# Substitutions in a minibinder against TsaE

Target, the tRNA threonylcarbamoyladenosine biosynthesis protein TsaE from Bdellovibrionales: MSEDIKLINSVKDLNFWISKEFINTLSNPKKDVILLNGPLGVGKTQFTSLLVDQLFNVDNLKEKNITTSSPTFSLHNIYKKNKLTVHHFDLYRLNSEKDLESFNFWDVFKEDNACIIIEWSKKFDILNFFPEWRVHNIEMSFKDETSIVREIKYT

Starting binder, 66 residues: SISLYRDIYYKAAKLAFRGKLTADQKKVFNLLKAFLRGEISEEELEEILESNEGDYKKIMKDLLDN

Co-folded model of the target and the binder:
């Protein structure tokens, strides 16, 4: 849970960091909010997909494809297995705070044994609304103008 | 009952996020936040709720009924 900067050269590097470092920072039982920010195309949805796979201990790409079939156009996805629930929100297309009500956004924070991943969370000022949750901040960026290597800043 | 206080908190959080809390509702919102953070105990919370002649309890009931 220190401030970390990690260089990511591939999907394999990202998966390794998630499995060996990030996932060990999560609560047991789960009560974690993951705020995931960075520019378009940096890998936020790839991060989400890899994390969900590891949280459920699945190698099943079919199950993954079914649950994440439209992450860019789907504003809220739910994954559930073995009493763990993962909520995935993508706030990119929202225009106002009122839009969150259409998803029952606030109701998910009443749940136990849940992990809540929020892409584009900085679009709204939500950081101080989760008193019972461990909050993880993930900032993804491109290292340089080539857009090949990414950096992850975790706090 | 932590479940009741949690439910009221998130009903208030929804209004707070839209800038719709009254001043009195904001006091209740911040009180419940402190409780859910573990900064005050349930006993301390309930002492505060009893000491204000029921004003906070009325506010909580109104928030719950929304």
């Amino acid at each position: 849970m220190s401030e970390d900067i990690k260089l990511i050269n591939s999907v394999k590097d990202l998966n390794f960091w998630i499995s060996k470092e990030f996932i060990n920072t999560l609560s047991n039982p789960k009560k974690d909010v993951i705020l995931l920010n960075g520019p378009l195309g940096v890998g936020k949805t790839q991060f989400t997909s890899l994390l969900v796979d590891q949280l459920f201990n699945v190698d099943n790409l079919k199950e993954k494809n079914i649950t994440t079939s439209s992450p860019t156009f789907s504003l809220h996805n739910i994954y559930k297995k073995n009493k763990l629930t993962v909520h995935h929100f993508d706030l990119y297309r929202l225009n106002s705070e009122k839009d969150l009500e259409s998803f029952n956004f606030w109701d998910v924070f009443k749940e136990d044994n849940a992990c809540i991943i929020i892409e584009w969370s900085k679009k709204f000022d939500i950081l101080n609304f989760f008193p019972e949750w461990r909050v993880h901040n993930i900032e993804m960026s491109f290292k340089d103008e080539t857009s090949i290597v990414r950096e992850i800043k975790y706090t | 009952s932590i479940s009741l206080y949690r439910d009221i908190y998130y009903k208030a959080a929804k209004l707070a996020f839209r800038g719709k809390l009254t001043a009195d509702q904001k006091k209740v919102f911040n009180l419940l936040k402190a409780f859910l953070r573990g900064e005050i105990s349930e006993e301390e919370l309930e002492e505060i709720l009893e000491s204000n002649e029921g004003d906070y309890k009325k506010i909580m009931k109104d928030l719950l009924d929304n």

The target site combines a helical stretch, including Glu97, Glu101, Trp106, Phe109 and Lys110, with a loop carrying Asn128, Phe129, Pro131 and Glu132. The binder's first helix spans both, while its second lies along the loop. Below, residues numbered 97 and higher are the target's, and lower numbers are the binder's unless stated otherwise. All structures and binding outcomes are computer predictions, judged by a model's score for the interface, and none is measured.

## A13M

A13M, in helix 1, is predicted to weaken binding greatly. Methionine touches Trp106 and Phe129 as alanine does, but Tyr9 and Ala16 lose hold of Phe129. The longer side chain probably wedges the helix away from the loop, a cost that a new Lys14 salt bridge to Asp107 does not offset.

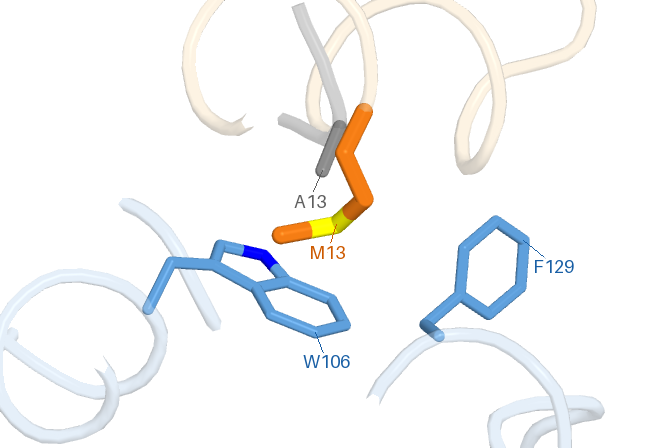
A13M beside Trp106 and Phe129, with the old side chain gray, the new one orange and target residues blue. Here and below, any dashes link polar atoms that lie close in one sampled model; the discussion ignores those that don't recur across predictions.

## R6F, Y10M and A13D

This mutant is far inferior by the score, and the model cannot place it reliably. It gives up Arg6's salt bridge to Glu132, replaces the Tyr10 ring that lies against Trp106, Phe109 and Lys110, and introduces a charge at the aromatic-facing position 13. Any of these could be responsible.

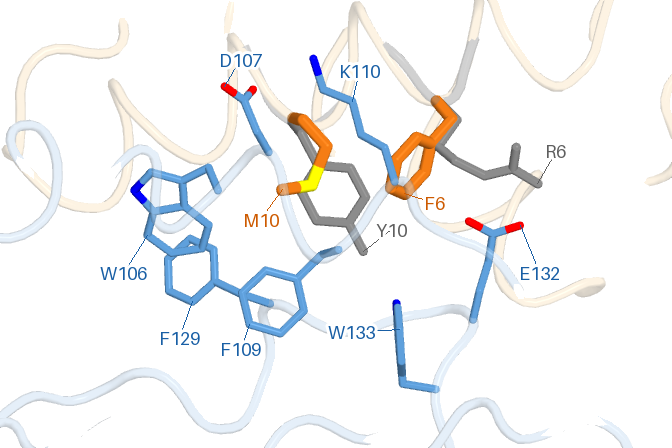
Y10M and R6F overlaid on the earlier pose, with target residues including Trp106, Phe109, Lys110 and Glu132.

## F17M

Predicted binding strengthens with F17M, which is carried forward. In helix 1, Met17 keeps phenylalanine's contacts with Glu97, Trp106, Ile126 and Phe129 but no longer reaches Leu100 or Phe124. Lost contacts do not explain a gain, though a flexible chain may fit this mostly hydrophobic hollow more easily than a rigid ring.

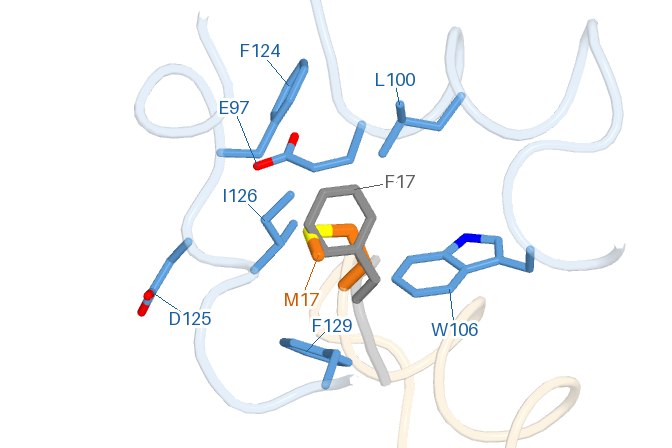
F17M among Glu97, Leu100, Trp106, Phe124, Ile126 and Phe129.

## R6M, A13Q and R37Y

Together these substitutions are predicted to weaken binding sharply, leaving no dependable pose. Methionine cannot pair with Glu132 as Arg6 does, glutamine adds polar bulk at position 13, and tyrosine replaces the helix 2 arginine beside Pro131. Their effects cannot be separated.

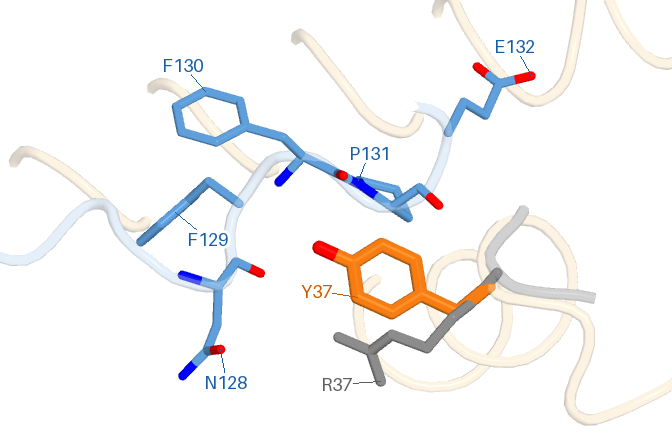
R37Y overlaid on the earlier pose, near Asn128, Phe129 and Pro131.

## K33T

By the score, K33T is inferior to the best design so far. Lys33 reaches from helix 2 to hydrogen-bond with the Asn128 backbone and rest against Pro131. Threonine, apparently too short, loses that bond and only grazes the proline. Tyr9 also parts from Phe129 and Ala13 from Trp106, while Arg6 nears a like charge, the target's Lys31.

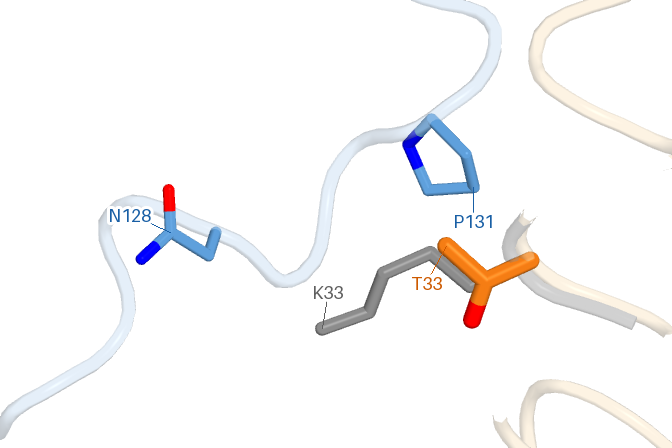
K33T with Asn128 and Pro131.

## M17F, F29M and Y56F

The model predicts weaker binding for this combination. Phe17 regains Leu100 and Phe124, but Met29 lacks the steady contact that Phe29 makes from helix 2 to Phe129, and Ala13 leaves Trp106. Position 56, in helix 4, stays off the interface. Both the returning ring at 17 and the missing ring at 29 may contribute.

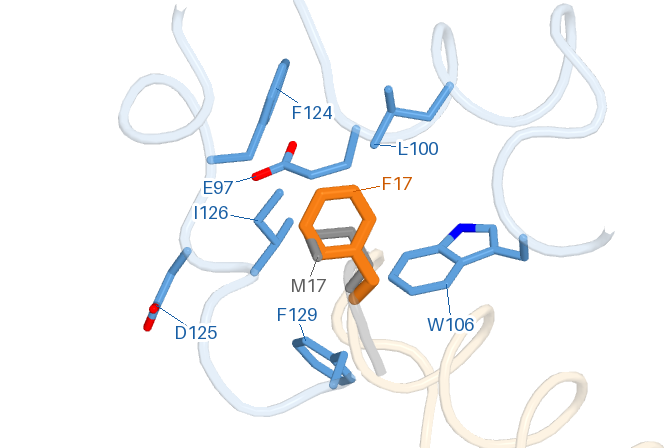
M17F with Glu97, Leu100, Trp106, Phe124, Ile126 and Phe129.

## R37K

R37K leaves predicted binding about level and is not kept. Lysine lies against Pro131 as arginine does, suggesting that the hydrocarbon stem common to both is enough.

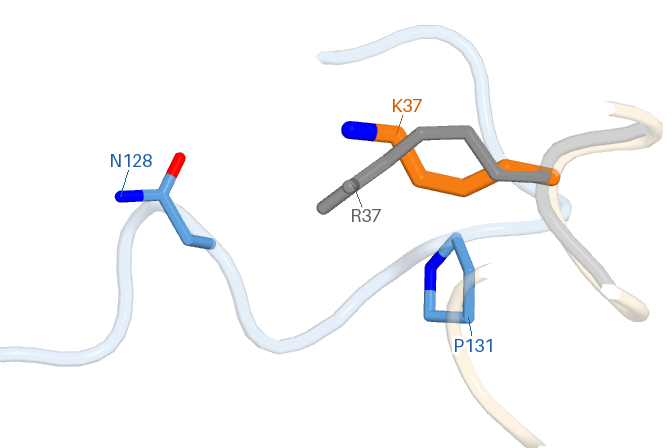
R37K near Asn128 and Pro131.

## R6H, A13I and M17R

This mutant is much inferior by the score, despite new polar contacts. His6 trades the Glu132 salt bridge for hydrogen bonds to Glu132 and the Phe109 backbone. Arg17 pairs with Glu97 and bonds to the Asp125 backbone, but leaves Ile126. Ile13 keeps alanine's aromatic neighbors, yet Ala16 loses Phe129, Lys14 loses Trp106, and the Asp7 salt bridge to Lys110 breaks. Crowding at 13 is a plausible cause, though not an isolated one.

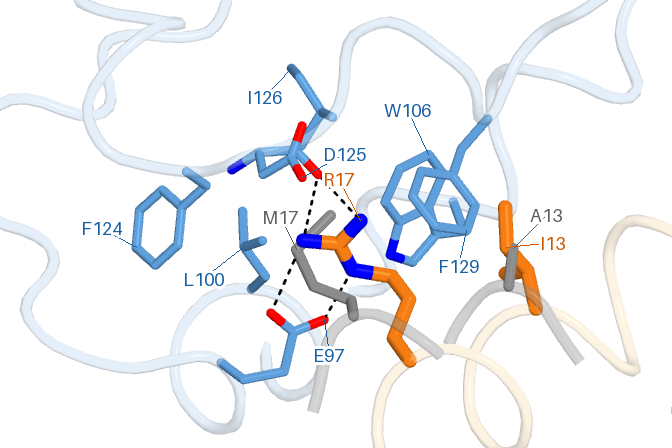
M17R and A13I with Glu97, Trp106, Asp125, Ile126 and Phe129.

## A13M with Met17 in place

Added to the best design so far, A13M is predicted to weaken binding severely. Met13 still meets Trp106 and Phe129, and again Tyr9 and Ala16 lose their packing against Phe129. Removing the nearby ring at 17 evidently makes no room for it.

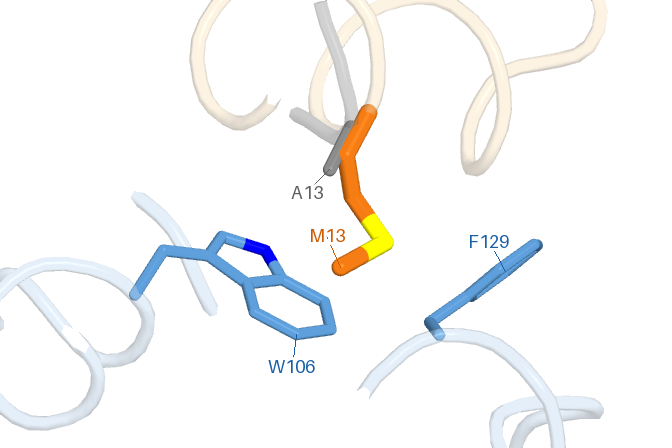
A13M with Trp106 and Phe129.

## L36K

With L36K, predicted binding becomes far weaker and the binder's placement uncertain. Leu36, in helix 2, covers Pro131 and touches Glu132. Although lysine could in principle pair with that glutamate, the result suggests that leucine's nonpolar surface matters more.

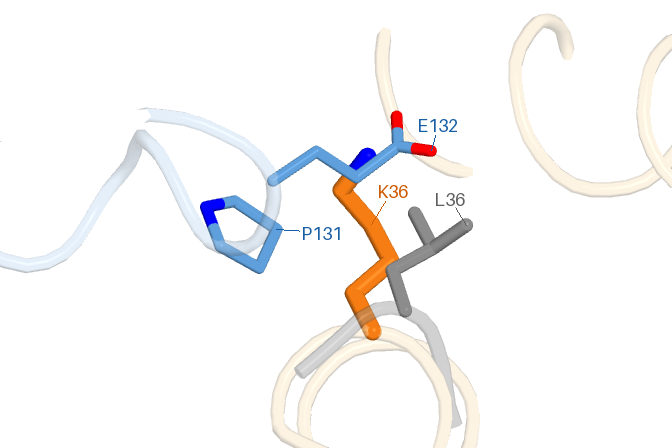
L36K overlaid on the earlier pose beside Pro131 and Glu132.

## M17V, L31A and R37K

This mutant is superior by the score and becomes the best design so far, with all three substitutions retained. Val17 touches Glu97, Trp106 and Phe129 but, unlike methionine, falls short of Ile126. Position 31 has no steady target contact before or after, and Lys37 stays on Pro131. Since R37K alone was neutral, the gain probably comes from a compact fit at 17, an indirect effect of Ala31, or both.

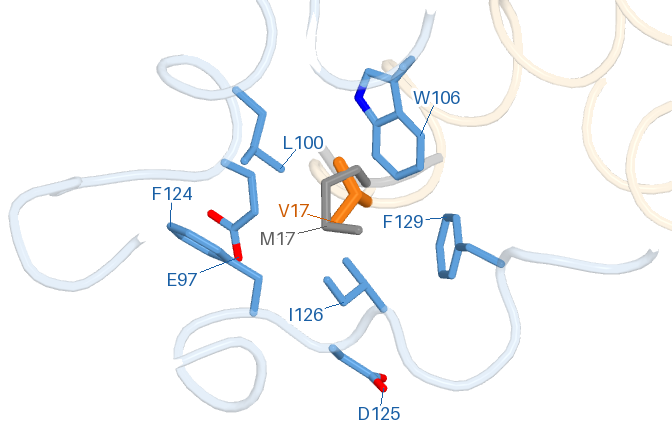
M17V with Glu97, Trp106, Ile126 and Phe129.

## Y9V

A large weakening of binding is predicted for Y9V. From helix 1, Tyr9 lies against Phe129 and Pro131 and hydrogen-bonds to the Phe129 backbone. Valine keeps only Pro131, and Tyr10 loses Lys110. The loop seems to need tyrosine's reach, its hydroxyl, or both.

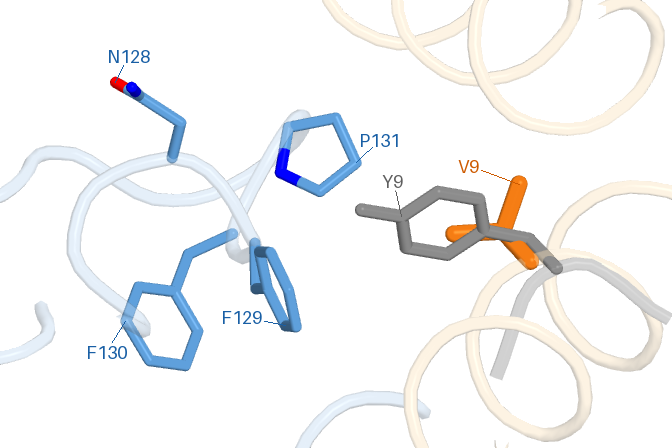
Y9V beside Phe129 and Pro131.

## K14R, V17H and K37I

The score rates this mutant far inferior. Arg14 keeps lysine's contacts with Glu101 and Trp106, and Ile37 remains on Pro131. His17 extends beyond valine to Phe124, Ile126 and the Asp125 backbone. Meanwhile Tyr9 and Ala13 lose Phe129, and Tyr10 loses Trp106. The histidine ring may displace helix 1, but the other substitutions cannot be excluded.

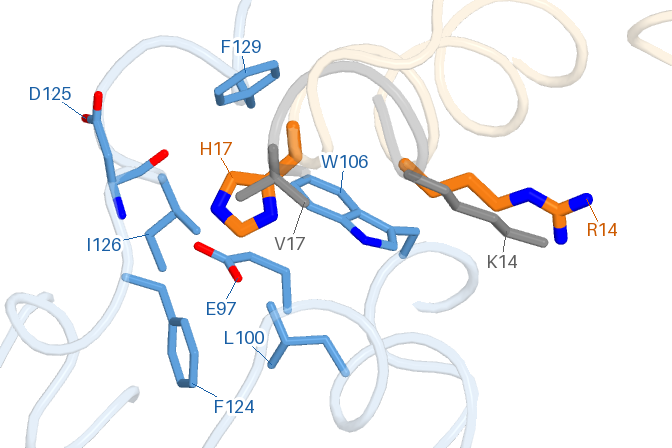
V17H and K14R with Trp106, Phe124, Asp125, Ile126 and Phe129.

## D7E, A13L and F29M

Binding is predicted to weaken greatly with this set, and no reliable pose emerges. D7E lengthens the acid that pairs with Lys110, while A13L adds bulk and F29M removes a ring, both beside Phe129. Crowding by Leu13 would fit the A13M results, though it is not tested alone.

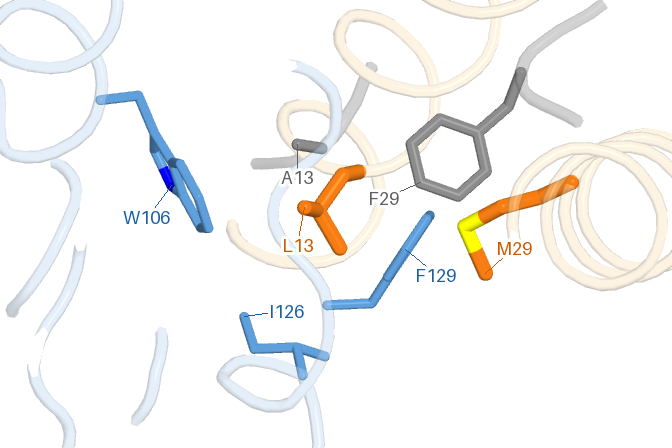
A13L and F29M with Trp106, Ile126 and Phe129.

## F29Y

F29Y is far inferior by the score, and the model finds no convincing arrangement for the complex. Only a hydroxyl is added to the ring that meets Phe129. That group may clash, or be buried without a hydrogen-bond partner.

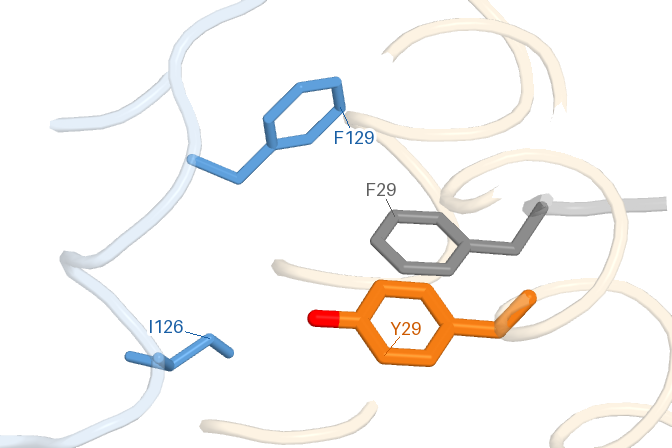
F29Y near Ile126 and Phe129.

## K33I

Predicted binding weakens with K33I. Like threonine, isoleucine loses the Asn128 backbone bond and merely brushes Pro131, and Tyr9 stops packing against Phe129. With polar and nonpolar replacements both inferior, lysine's length and terminal amine are the likely advantage.

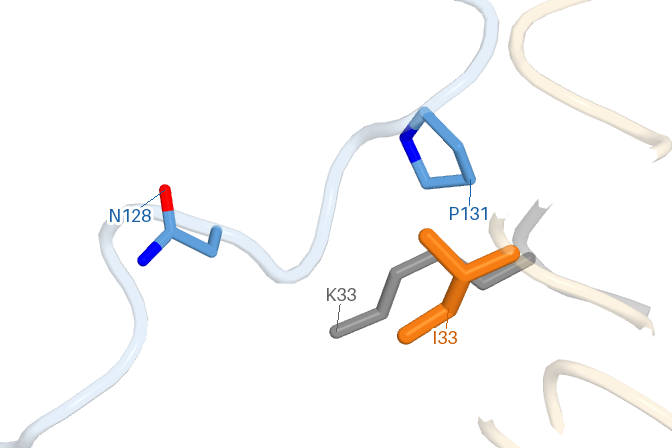
K33I with Asn128 and Pro131.

## D7N

D7N makes little difference to the score and is not adopted. Asparagine turns the helix 1 salt bridge with Lys110 into a hydrogen bond, so a neutral polar partner appears sufficient.

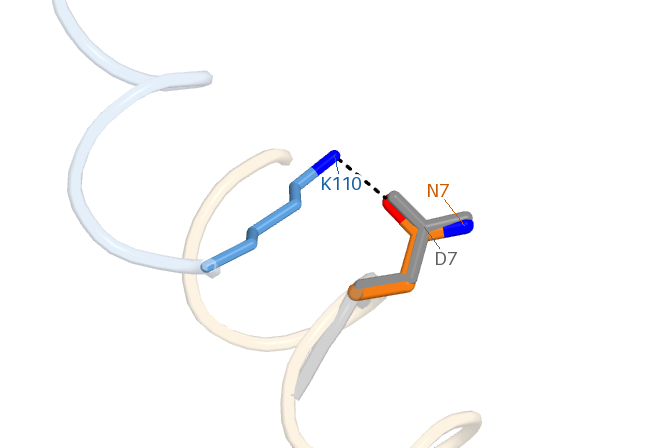
D7N with Lys110.

## R6Y, A13T and K33R

These substitutions are predicted to weaken binding heavily, and the pose is unresolved. Tyr6 lacks arginine's charge for Glu132, Thr13 adds a branch facing Trp106 and Phe129, and Arg33 enlarges the group that bonds to Asn128. Their individual costs are unknown.

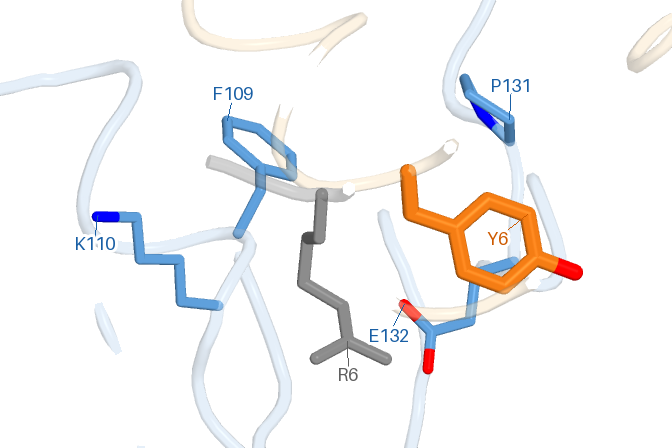
R6Y with Phe109, Lys110, Pro131 and Glu132.

## K37R

Restoring arginine through K37R leaves predicted binding essentially unchanged, so Lys37 stays. Either side chain rests on Pro131, which makes R37K an unlikely source of the gain that came with M17V and L31A.

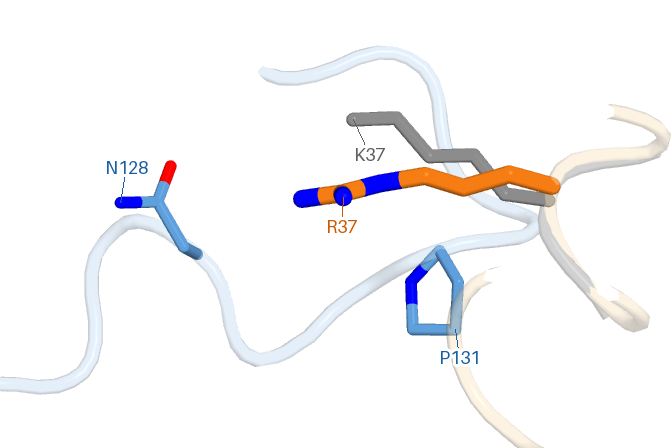
K37R near Asn128 and Pro131.

## The final design

The best design overall is: SISLYRDIYYKAAKLAVRGKLTADQKKVFNALKAFLKGEISEEELEEILESNEGDYKKIMKDLLDN

It differs from the start by F17V, L31A and R37K. It is far superior by the score, and its interface is modelled with confidence.

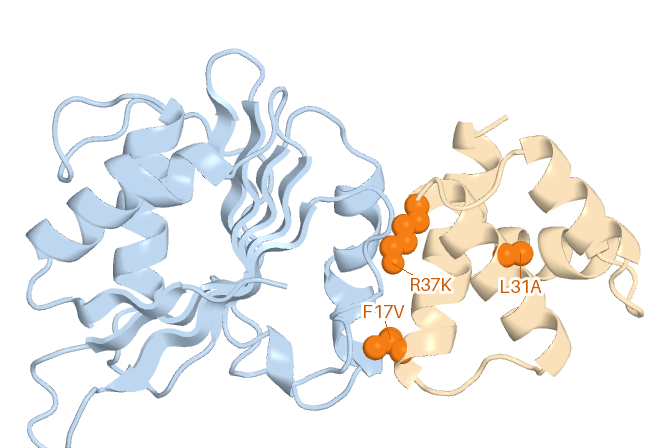
The final complex, with the target pale blue, the binder pale orange and the substituted side chains as orange spheres.

## What the predictions favor against TsaE

The predictions favor close packing around the target's Trp106, Phe129 and Pro131. Keep alanine at 13, since every mutant with a larger residue there is far inferior, although only methionine is tested alone. Keep Tyr9 and Phe29 against Phe129, Leu36 over Pro131, and Lys33 reaching the Asn128 backbone. Position 17 appears to suit a modest nonpolar side chain: methionine beats phenylalanine, and valine features in the best design.

Arg6 facing Glu132 and Tyr10 on Trp106 are sensible to retain, but they change only alongside other substitutions. Lys14, Ala16 and Arg18 also contact the target, with their individual value untested. There is latitude at 7, for aspartate or asparagine, and at 37, for lysine or arginine.

The predictions argue against bulk at 13, a hydroxyl at 29, a charge at 36 and short branched residues at 9 or 33. Extra contacts from position 17 bring no evident benefit, while lost packing against Phe129 repeatedly accompanies weaker predicted binding.